# Nanobody changes against the cysteine protease Prp

The target was the ribosomal-processing cysteine protease Prp from Lapidilactobacillus, possibly a single domain of it.

Target sequence: MIQVVLHHEGDLTTPIDGYRIYGHANYAEKGQDIVCAAVSVLSVTITDELEAPIIESHSDNTLGVTQFKDCPENRVLINALEHGLRSIQRDYGGFIAVNDATGGW

Starting nanobody, numbered sequentially rather than by an antibody scheme: QVQLVESGGGLVQPGGSLRLSCAASGSIPTFRRNGWYRQAPGKQRELVAHISSSGRTNYADSVKGRFTISRDNAKNTVYLQMNSLKPEDTAVYYCNEVSFVLDFSSFGVPGVEISWGQGTQVTVSS

Modelled complex:
């Protein structure tokens, strides 16, 4: 299952200020996994376009993105990321989990 | 894996210009984000400029209008054109690359590799 953590600066009503994406969908065989493909293209495209992010790769195959600038362009990109990931979860909920977090990671 | 080598640093008078180059070699992905950072003595490394894989650029406020980042994909080289140089621009300049590995054959989390150059000294002094 793919794990997504959307981090909020304050409570869950505050903007997303970071995210982590890790794990495997295991929806289909290698080269045929449409859930993996959807998450990969969406996350990479959004991450690439953010203004001033800190991008980290951890040894556990985790994409971590933090400290991106609080600006209208980044807010639009982050809203699109969230909407896309939650939409994938709605249709493929056994293969991706999107969770919200506050405080420490 | 990507190896990065900076060049073009040197000594220049205030108001002068320099062009830094960052040559990439190794397994260079088509989907990559490049940046220039600088570190002055006794200060933390700070962002100067980024260029996304689509070519979208952004700059630190302190260099806007004076510095230009660009990338030549045919040469696998990223440039920083520095104009109207000031003594406060004196630093070691580092390039980096965030390489995105879109391996659709293996799983759901994209690989991310981050590479840094060794740096090139820029000194702005009369």
């Amino acid at each position: 299952m793919i794990q997504v953590v959307l981090h909020h600066e304050g409570d869950l009503t505050t903007p997303i200020d970071g995210y982590r994406i890790y794990g495997h969908a295991n929806y289909a065989e290698k080269g045929q996994d449409i859930v993996c493909a959807a998450v990969s293209v969406l996350s990479v495209t959004i991450t690439d376009e953010l203004e001033a992010p800190i991008i980290e790769s951890h040894s556990d195959n985790t994409l971590g993105v933090t400290q991106f600038k609080d600006c209208p362009e980044n807010r639009v990109l982050i809203n699109a990321l969230e909407h896309g990931l939650r939409s994938i979860q709605r249709d493929y909920g056994g293969f991706i989990a999107v969770n919200d977090a506050t405080g420490g990671w | 894996q990507v190896q990065l080598v900076e060049s073009g640093g040197g000594l220049v008078q205030p108001g002068g210009s320099l062009r830094l180059s960052c040559a990439a070699s190794g397994s260079i992905p088509t989907f990559r984000r490049n940046g220039w950072y600088r570190q002055a003595p006794g200060k933390q490394r700070e962002l100067v400029a980024h260029i996304s894989s689509s070519g979208r650029t952004n700059y630190a406020d302190s260099v806007k209008g004076r510095f230009t980042i660009s990338r030549d994909n045919a040469k696998n080289t990223v440039y920083l054109q520095m104009n109207s140089l000031k003594p406060e621009d004196t630093a070691v300049y580092y390039c980096n690359e965030v390489s995105f590995v879109l391996d659709f054959s293996s799983f759901g989390v994209p690989g991310v590799e981050i590479s840094w150059g060794q740096g090139t000294q820029v000194t702005v002094s009369s």

All structures and outcomes here were computed, and none was measured experimentally.

## The CDR loops and the acidic patch

Trial 1 made three changes to the binder: Arg56Lys in CDR2, and Phe104Trp and Val112Leu in CDR3. On the target, Arg56 had formed a salt bridge with Glu49, Phe104 had rested on Ala37 and Val41, and Val112 had touched Ser57. Predicted binding was weaker than for the starting design, which remained the parent. No reliable pose emerged, so the cause was unclear.

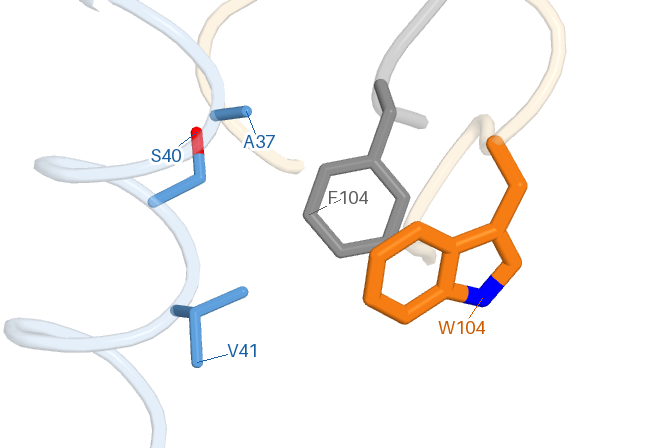
Phe104Trp by target Ala37, Ser40 and Val41, with the old side chain gray, the new one orange and target residues blue. Throughout, dashed lines are the polar contacts of just the one model drawn; a bond that most other predictions lack is treated as absent in the text.

Trial 2 tested Arg33Lys in CDR1, where arginine had hydrogen-bonded to the backbone of target Asp48 and Leu50 and leaned on Pro53. Computed binding went up, and this became the parent. Lysine kept those contacts and also packed against Asp48, while binder Leu47 and Ile114 reached target Ala52 and Glu56. The slimmer cation may have let the surfaces settle closer.

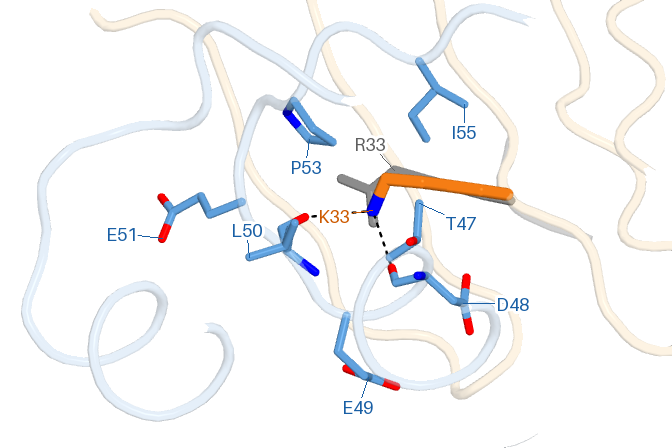
Arg33Lys with target Asp48, Leu50 and Pro53.

Trial 3 combined Ser52Tyr, Phe107Asn and Val109Asn. Ser52 had sat against target Asp48, Phe107 had grazed His24 and Cys36, and Val109 had packed on Ile21 and Tyr22. The variant was expected to be a far weaker binder and was dropped. Its placement was uncertain, but crowding at 52 or a polar amide in the hydrophobic site at 109 could have been responsible.

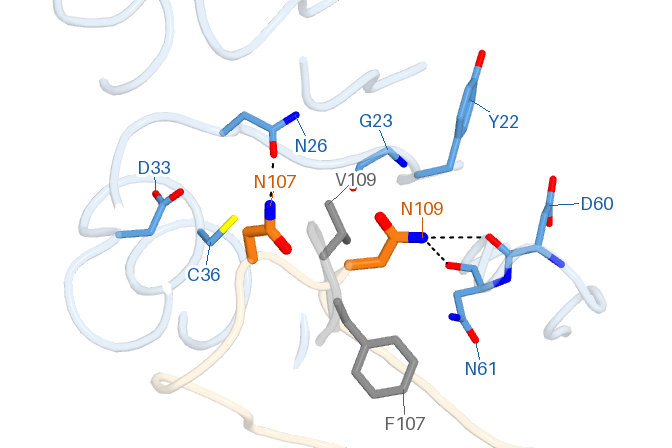
Val109Asn and Phe107Asn near target Tyr22, Gly23 and Cys36.

Trial 4 brought Phe31Trp, Ser53Arg and Val109Leu. Phe31 had covered target Val44, Ser53 had bonded to Asp48 through both backbone and hydroxyl, and Val109 had lain on Ile21 and Tyr22. Computed binding went down, so the parent stayed. Tryptophan added contacts with target Thr45 and Asp48, but arginine kept only the backbone bond, and leucine shifted to Ile2 and Val39. Either loss might have outweighed the gain.

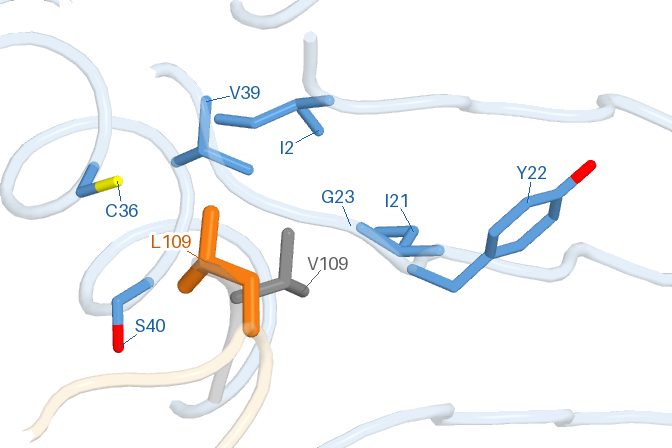
Val109Leu among target Ile2, Ile21, Tyr22 and Val39.

## CDR3 and CDR1 along the target helix

Trial 5 tried Phe104Leu, replacing a ring that only brushed target Val41 in this parent. Predicted binding was about the same, and the change was not kept. Leucine packed on target Ala37, suggesting that a smaller hydrophobic group could serve here.

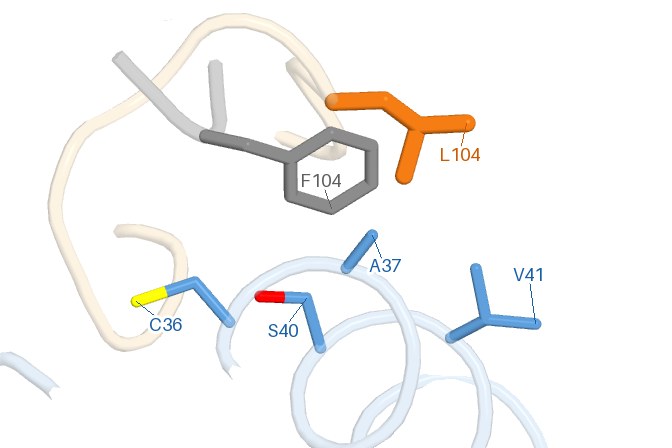
Phe104Leu beside target Ala37 and Val41.

Trial 6 joined Leu102Lys, Phe104Ile and Gly108Ile. Leu102 had packed on target Ser40 and Val44, Phe104 had skimmed Val41, and Gly108 had lain lightly against several residues, including His24 and Ser40. Predicted binding was weaker, and the parent was retained. Lysine found no stable partner, both isoleucines made only faint contact, and binder Val109 and Pro110 lost packing. A charge on the helix's hydrophobic face, or bulk in place of glycine, probably displaced the loop.

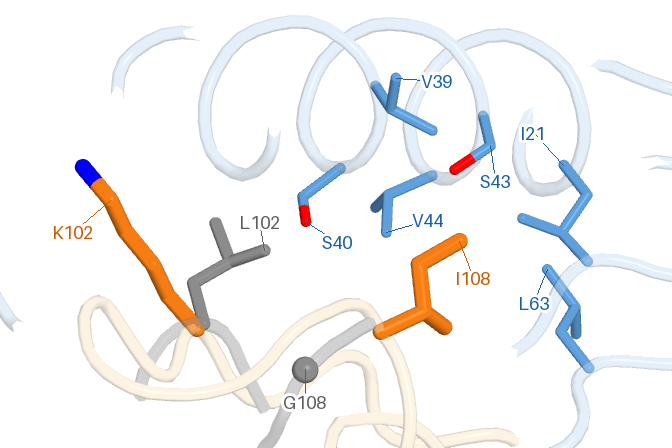
Gly108Ile and Leu102Lys near target Ser40 and Val44, with the old binder laid onto the new pose.

Trial 7 comprised Phe31Val, Lys33Arg and Gly108His. Phe31 had touched target Val44, Lys33 had engaged Asp48, Leu50 and Pro53, and Gly108 had made only glancing contacts. This design was expected to be a weaker binder and was set aside. Valine still reached target Val44, and histidine gained hydrogen bonds to His24, Asn61 and Ser40, but arginine lost the packing on Asp48. Undoing trial 2 plausibly contributed, though that change was not isolated here.

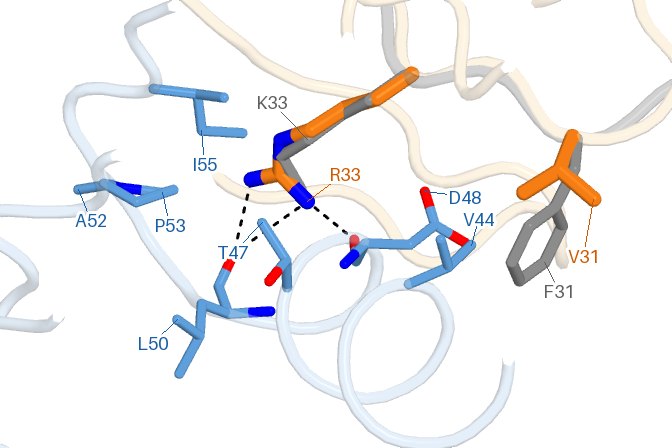
Lys33Arg and Phe31Val with target Val44, Asp48, Leu50 and Pro53.

## Around Asp48, Glu49 and Ser40

Trial 8 introduced Ser54Thr, Arg56Lys and Phe100Leu. Ser54 and Arg56 had both bonded to target Glu49, while Phe100 had spanned Val44, Thr47 and Asp48. Computed binding went down sharply, leaving the parent in place. The model gave no trustworthy pose; disturbing the polar network and shrinking a central aromatic residue together may have been too much.

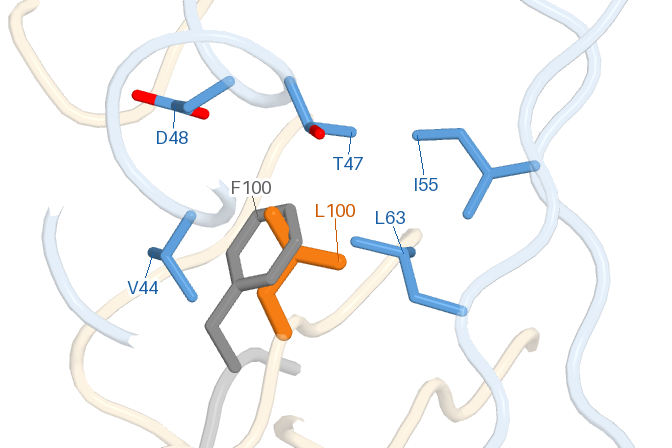
Phe100Leu by target Val44, Thr47 and Asp48.

Trial 9 was Gly108Ser alone, at the glycine loosely touching target His24, Ser40 and their neighbors. Predicted binding hardly moved, and glycine stayed. Serine's backbone hydrogen-bonded to target Ser40, so a small side chain seemed to fit without adding much.

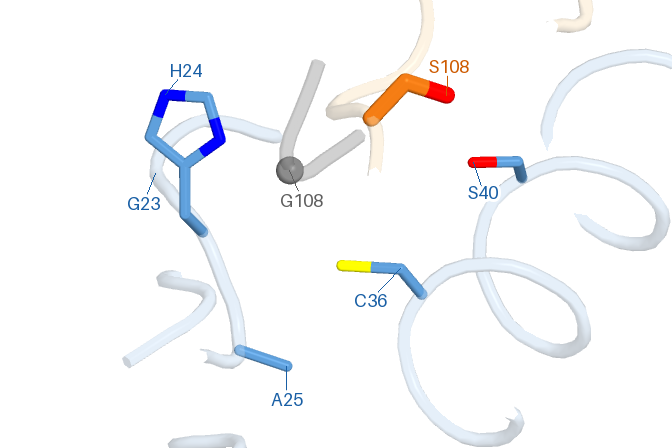
Gly108Ser near target His24, Cys36 and Ser40.

Trial 10 paired Arg32Tyr with Ser54Asp. Arg32 had been at the fringe of target Asp48, and Ser54 had hydrogen-bonded to Glu49. Predicted binding was much weaker, and the pair was discarded. No dependable pose was found, but removing a positive charge and adding a negative one beside two target carboxylates likely caused repulsion.

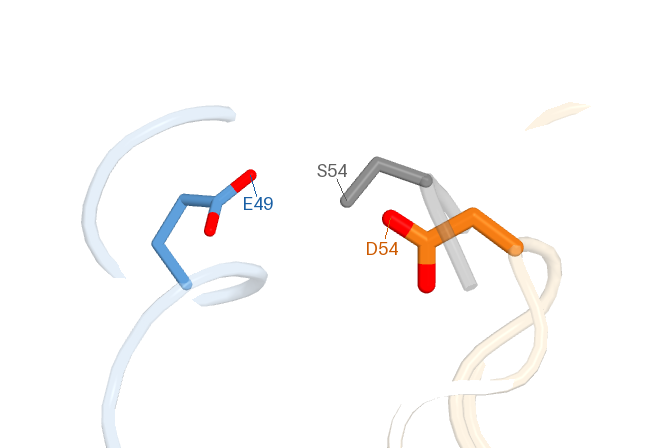
Ser54Asp next to target Glu49.

## CDR3 along the target's strands and loops

Trial 11 changed two CDR3 residues, Phe107Ser and Gly111Ser. The ring had only grazed target His24 and Cys36, and the glycine had lacked any steady contact. The result was expected to be a stronger binder and became the parent. The Ser107 backbone bonded to target His24, and Ser111 lightly touched Asn61. Small polar residues perhaps suited these loops better than a poorly buried ring, though neither change was tested alone.

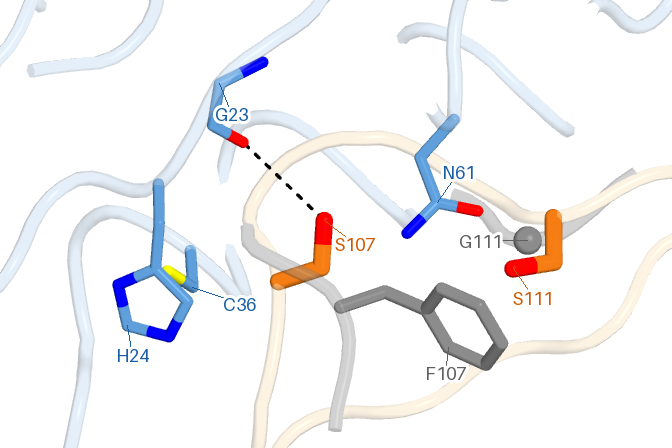
Phe107Ser and Gly111Ser with target His24, Cys36 and Asn61.

Trial 12 examined Val109Thr, where valine packed on target Ile21 and Tyr22. Computed binding stayed roughly level, so valine was retained. The similarly shaped threonine preserved both contacts and bonded to the backbone of target Asn61, perhaps offsetting the cost of burying a hydroxyl.

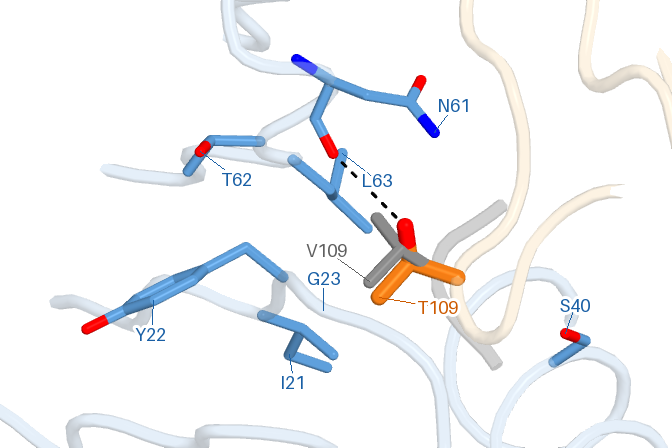
Val109Thr by target Ile21, Tyr22 and Asn61.

Trial 13 returned to Phe104Leu, with the ring now resting on target Ala37 and Val41. Predicted binding was essentially unchanged, and the parent stood. Leucine held only Ala37, which suggested that the Val41 contact contributed little.

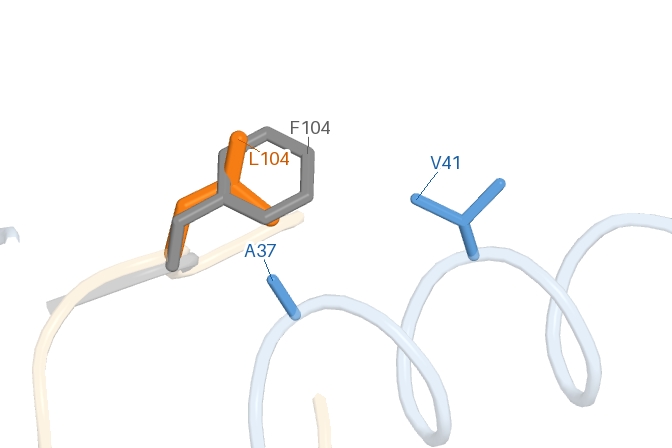
Phe104Leu against target Ala37 and Val41.

Trial 14 altered all three loops with Phe31Ile, Arg56Asn and Val112Ala. Phe31 had packed on target Val44, Arg56 had formed salt bridges with Glu49 and Glu51, and Val112 had contacted Ser57 and Leu63. Computed binding went up, making this the parent.

Ile31 touched target Val44 and Asp48, Asn56 hydrogen-bonded to Glu49, and Ala112 paired backbones with His58. Binder Phe100 gained target Leu63 and Val109 gained Ile2 and Asn61, although binder His50 lost Ala52. Smaller side chains may have let CDR3 seat more closely, but credit could not be divided among them.

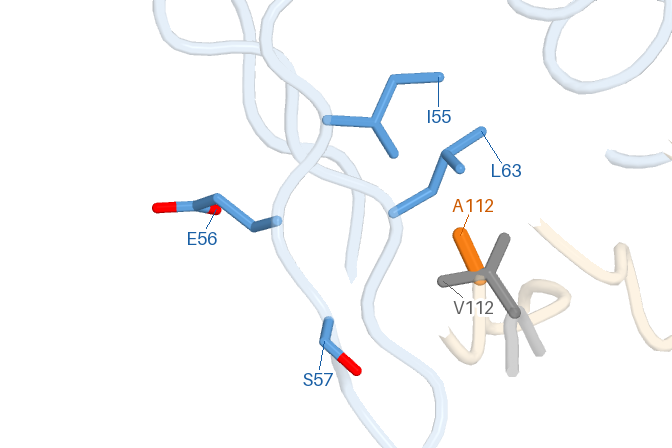
Val112Ala near target Ile55, Ser57 and Leu63.

Trial 15 coupled Val109Leu with Ala112Ser. Val109 had packed on target Ile2, Ile21 and Tyr22 and made backbone bonds to Gly23 and Asn61; Ala112 had paired with His58. Predicted binding was weaker, and neither change was kept. Leucine reached target Val39 but lost the Gly23 bond, and Ser112 added a bond to Glu56. Binder Ser107 lost its bond to target Ala25, and Ser111 lost His58 and Thr62, so the extra bulk possibly pushed the loop out of register.

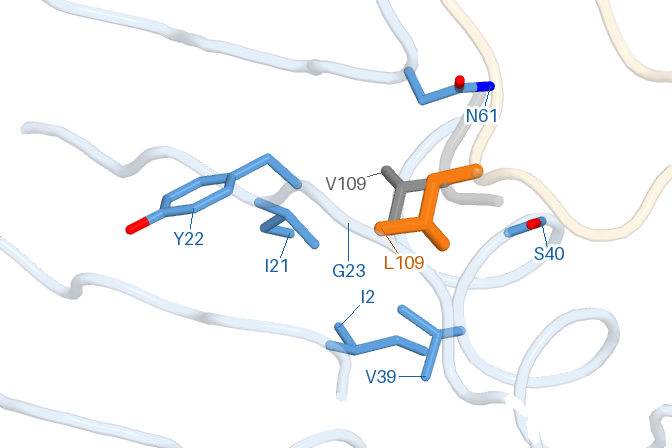
Val109Leu with target Ile2, Ile21, Gly23 and Val39.

Trial 16 applied Val109Thr to this parent, whose valine lay against target Ile2, Ile21 and Tyr22. Computed binding went down, and the parent was kept. Threonine no longer reached Ile2, and despite some new contacts nearby, binder Phe100, Ser107 and Ser111 lost target Leu63, Ala25 and His58, respectively. The site had apparently become more hydrophobic since trial 12, when valine had no Ile2 packing to lose.

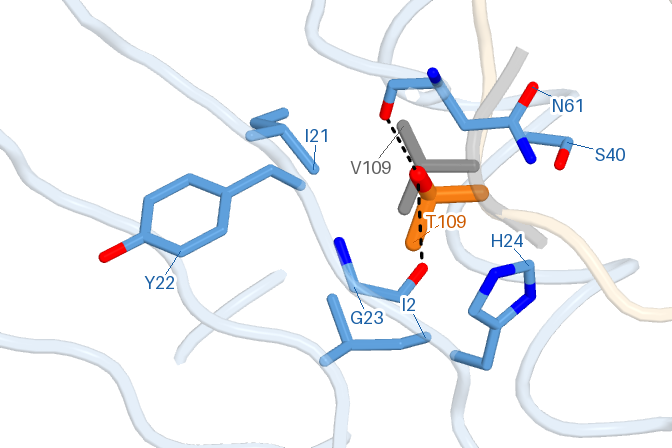
Val109Thr among target Ile2, Ile21, Tyr22 and Asn61.

## What the target wants from a binder

The best design came from trial 14 and carried Phe31Ile, Arg33Lys, Arg56Asn, Phe107Ser, Gly111Ser and Val112Ala. Its interface was confidently modelled, and it was expected to be a far stronger binder than the starting nanobody.

Final sequence: QVQLVESGGGLVQPGGSLRLSCAASGSIPTIRKNGWYRQAPGKQRELVAHISSSGNTNYADSVKGRFTISRDNAKNTVYLQMNSLKPEDTAVYYCNEVSFVLDFSSSGVPSAEISWGQGTQVTVSS

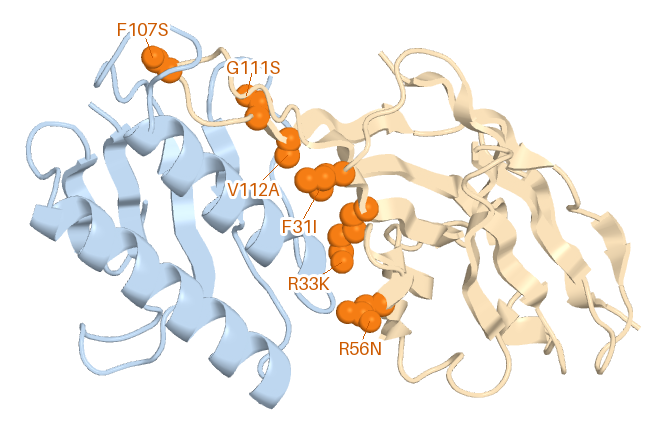
The final complex, with the target pale blue, the binder pale orange and side chains differing from the start as orange spheres.

The predictions favored hydrophobic cover for the target helix from Ala37 to Thr47, supplied by binder Ile31, Phe100, Leu102, Pro110 and either phenylalanine or leucine at 104. Around target Asp48 and Glu49, they favored hydrogen-bond donors: lysine at binder position 33, serines at 52 to 54 and asparagine at 56. The salt bridges at 56 appeared dispensable.

Further along CDR3, the predictions favored valine at 109 against target Ile2, Ile21 and Tyr22. Small residues flanked it, with serine at 107 and 111, glycine or serine at 108, and alanine at 112, leaving room for backbone bonds to the target.

Changes to avoid, mostly inferred from combined trials, were negative charge facing target Glu49, charge at binder position 102, bulk at 52, 53 or 108, and longer or polar side chains at 109. Added hydrogen bonds alone did not ensure stronger predicted binding.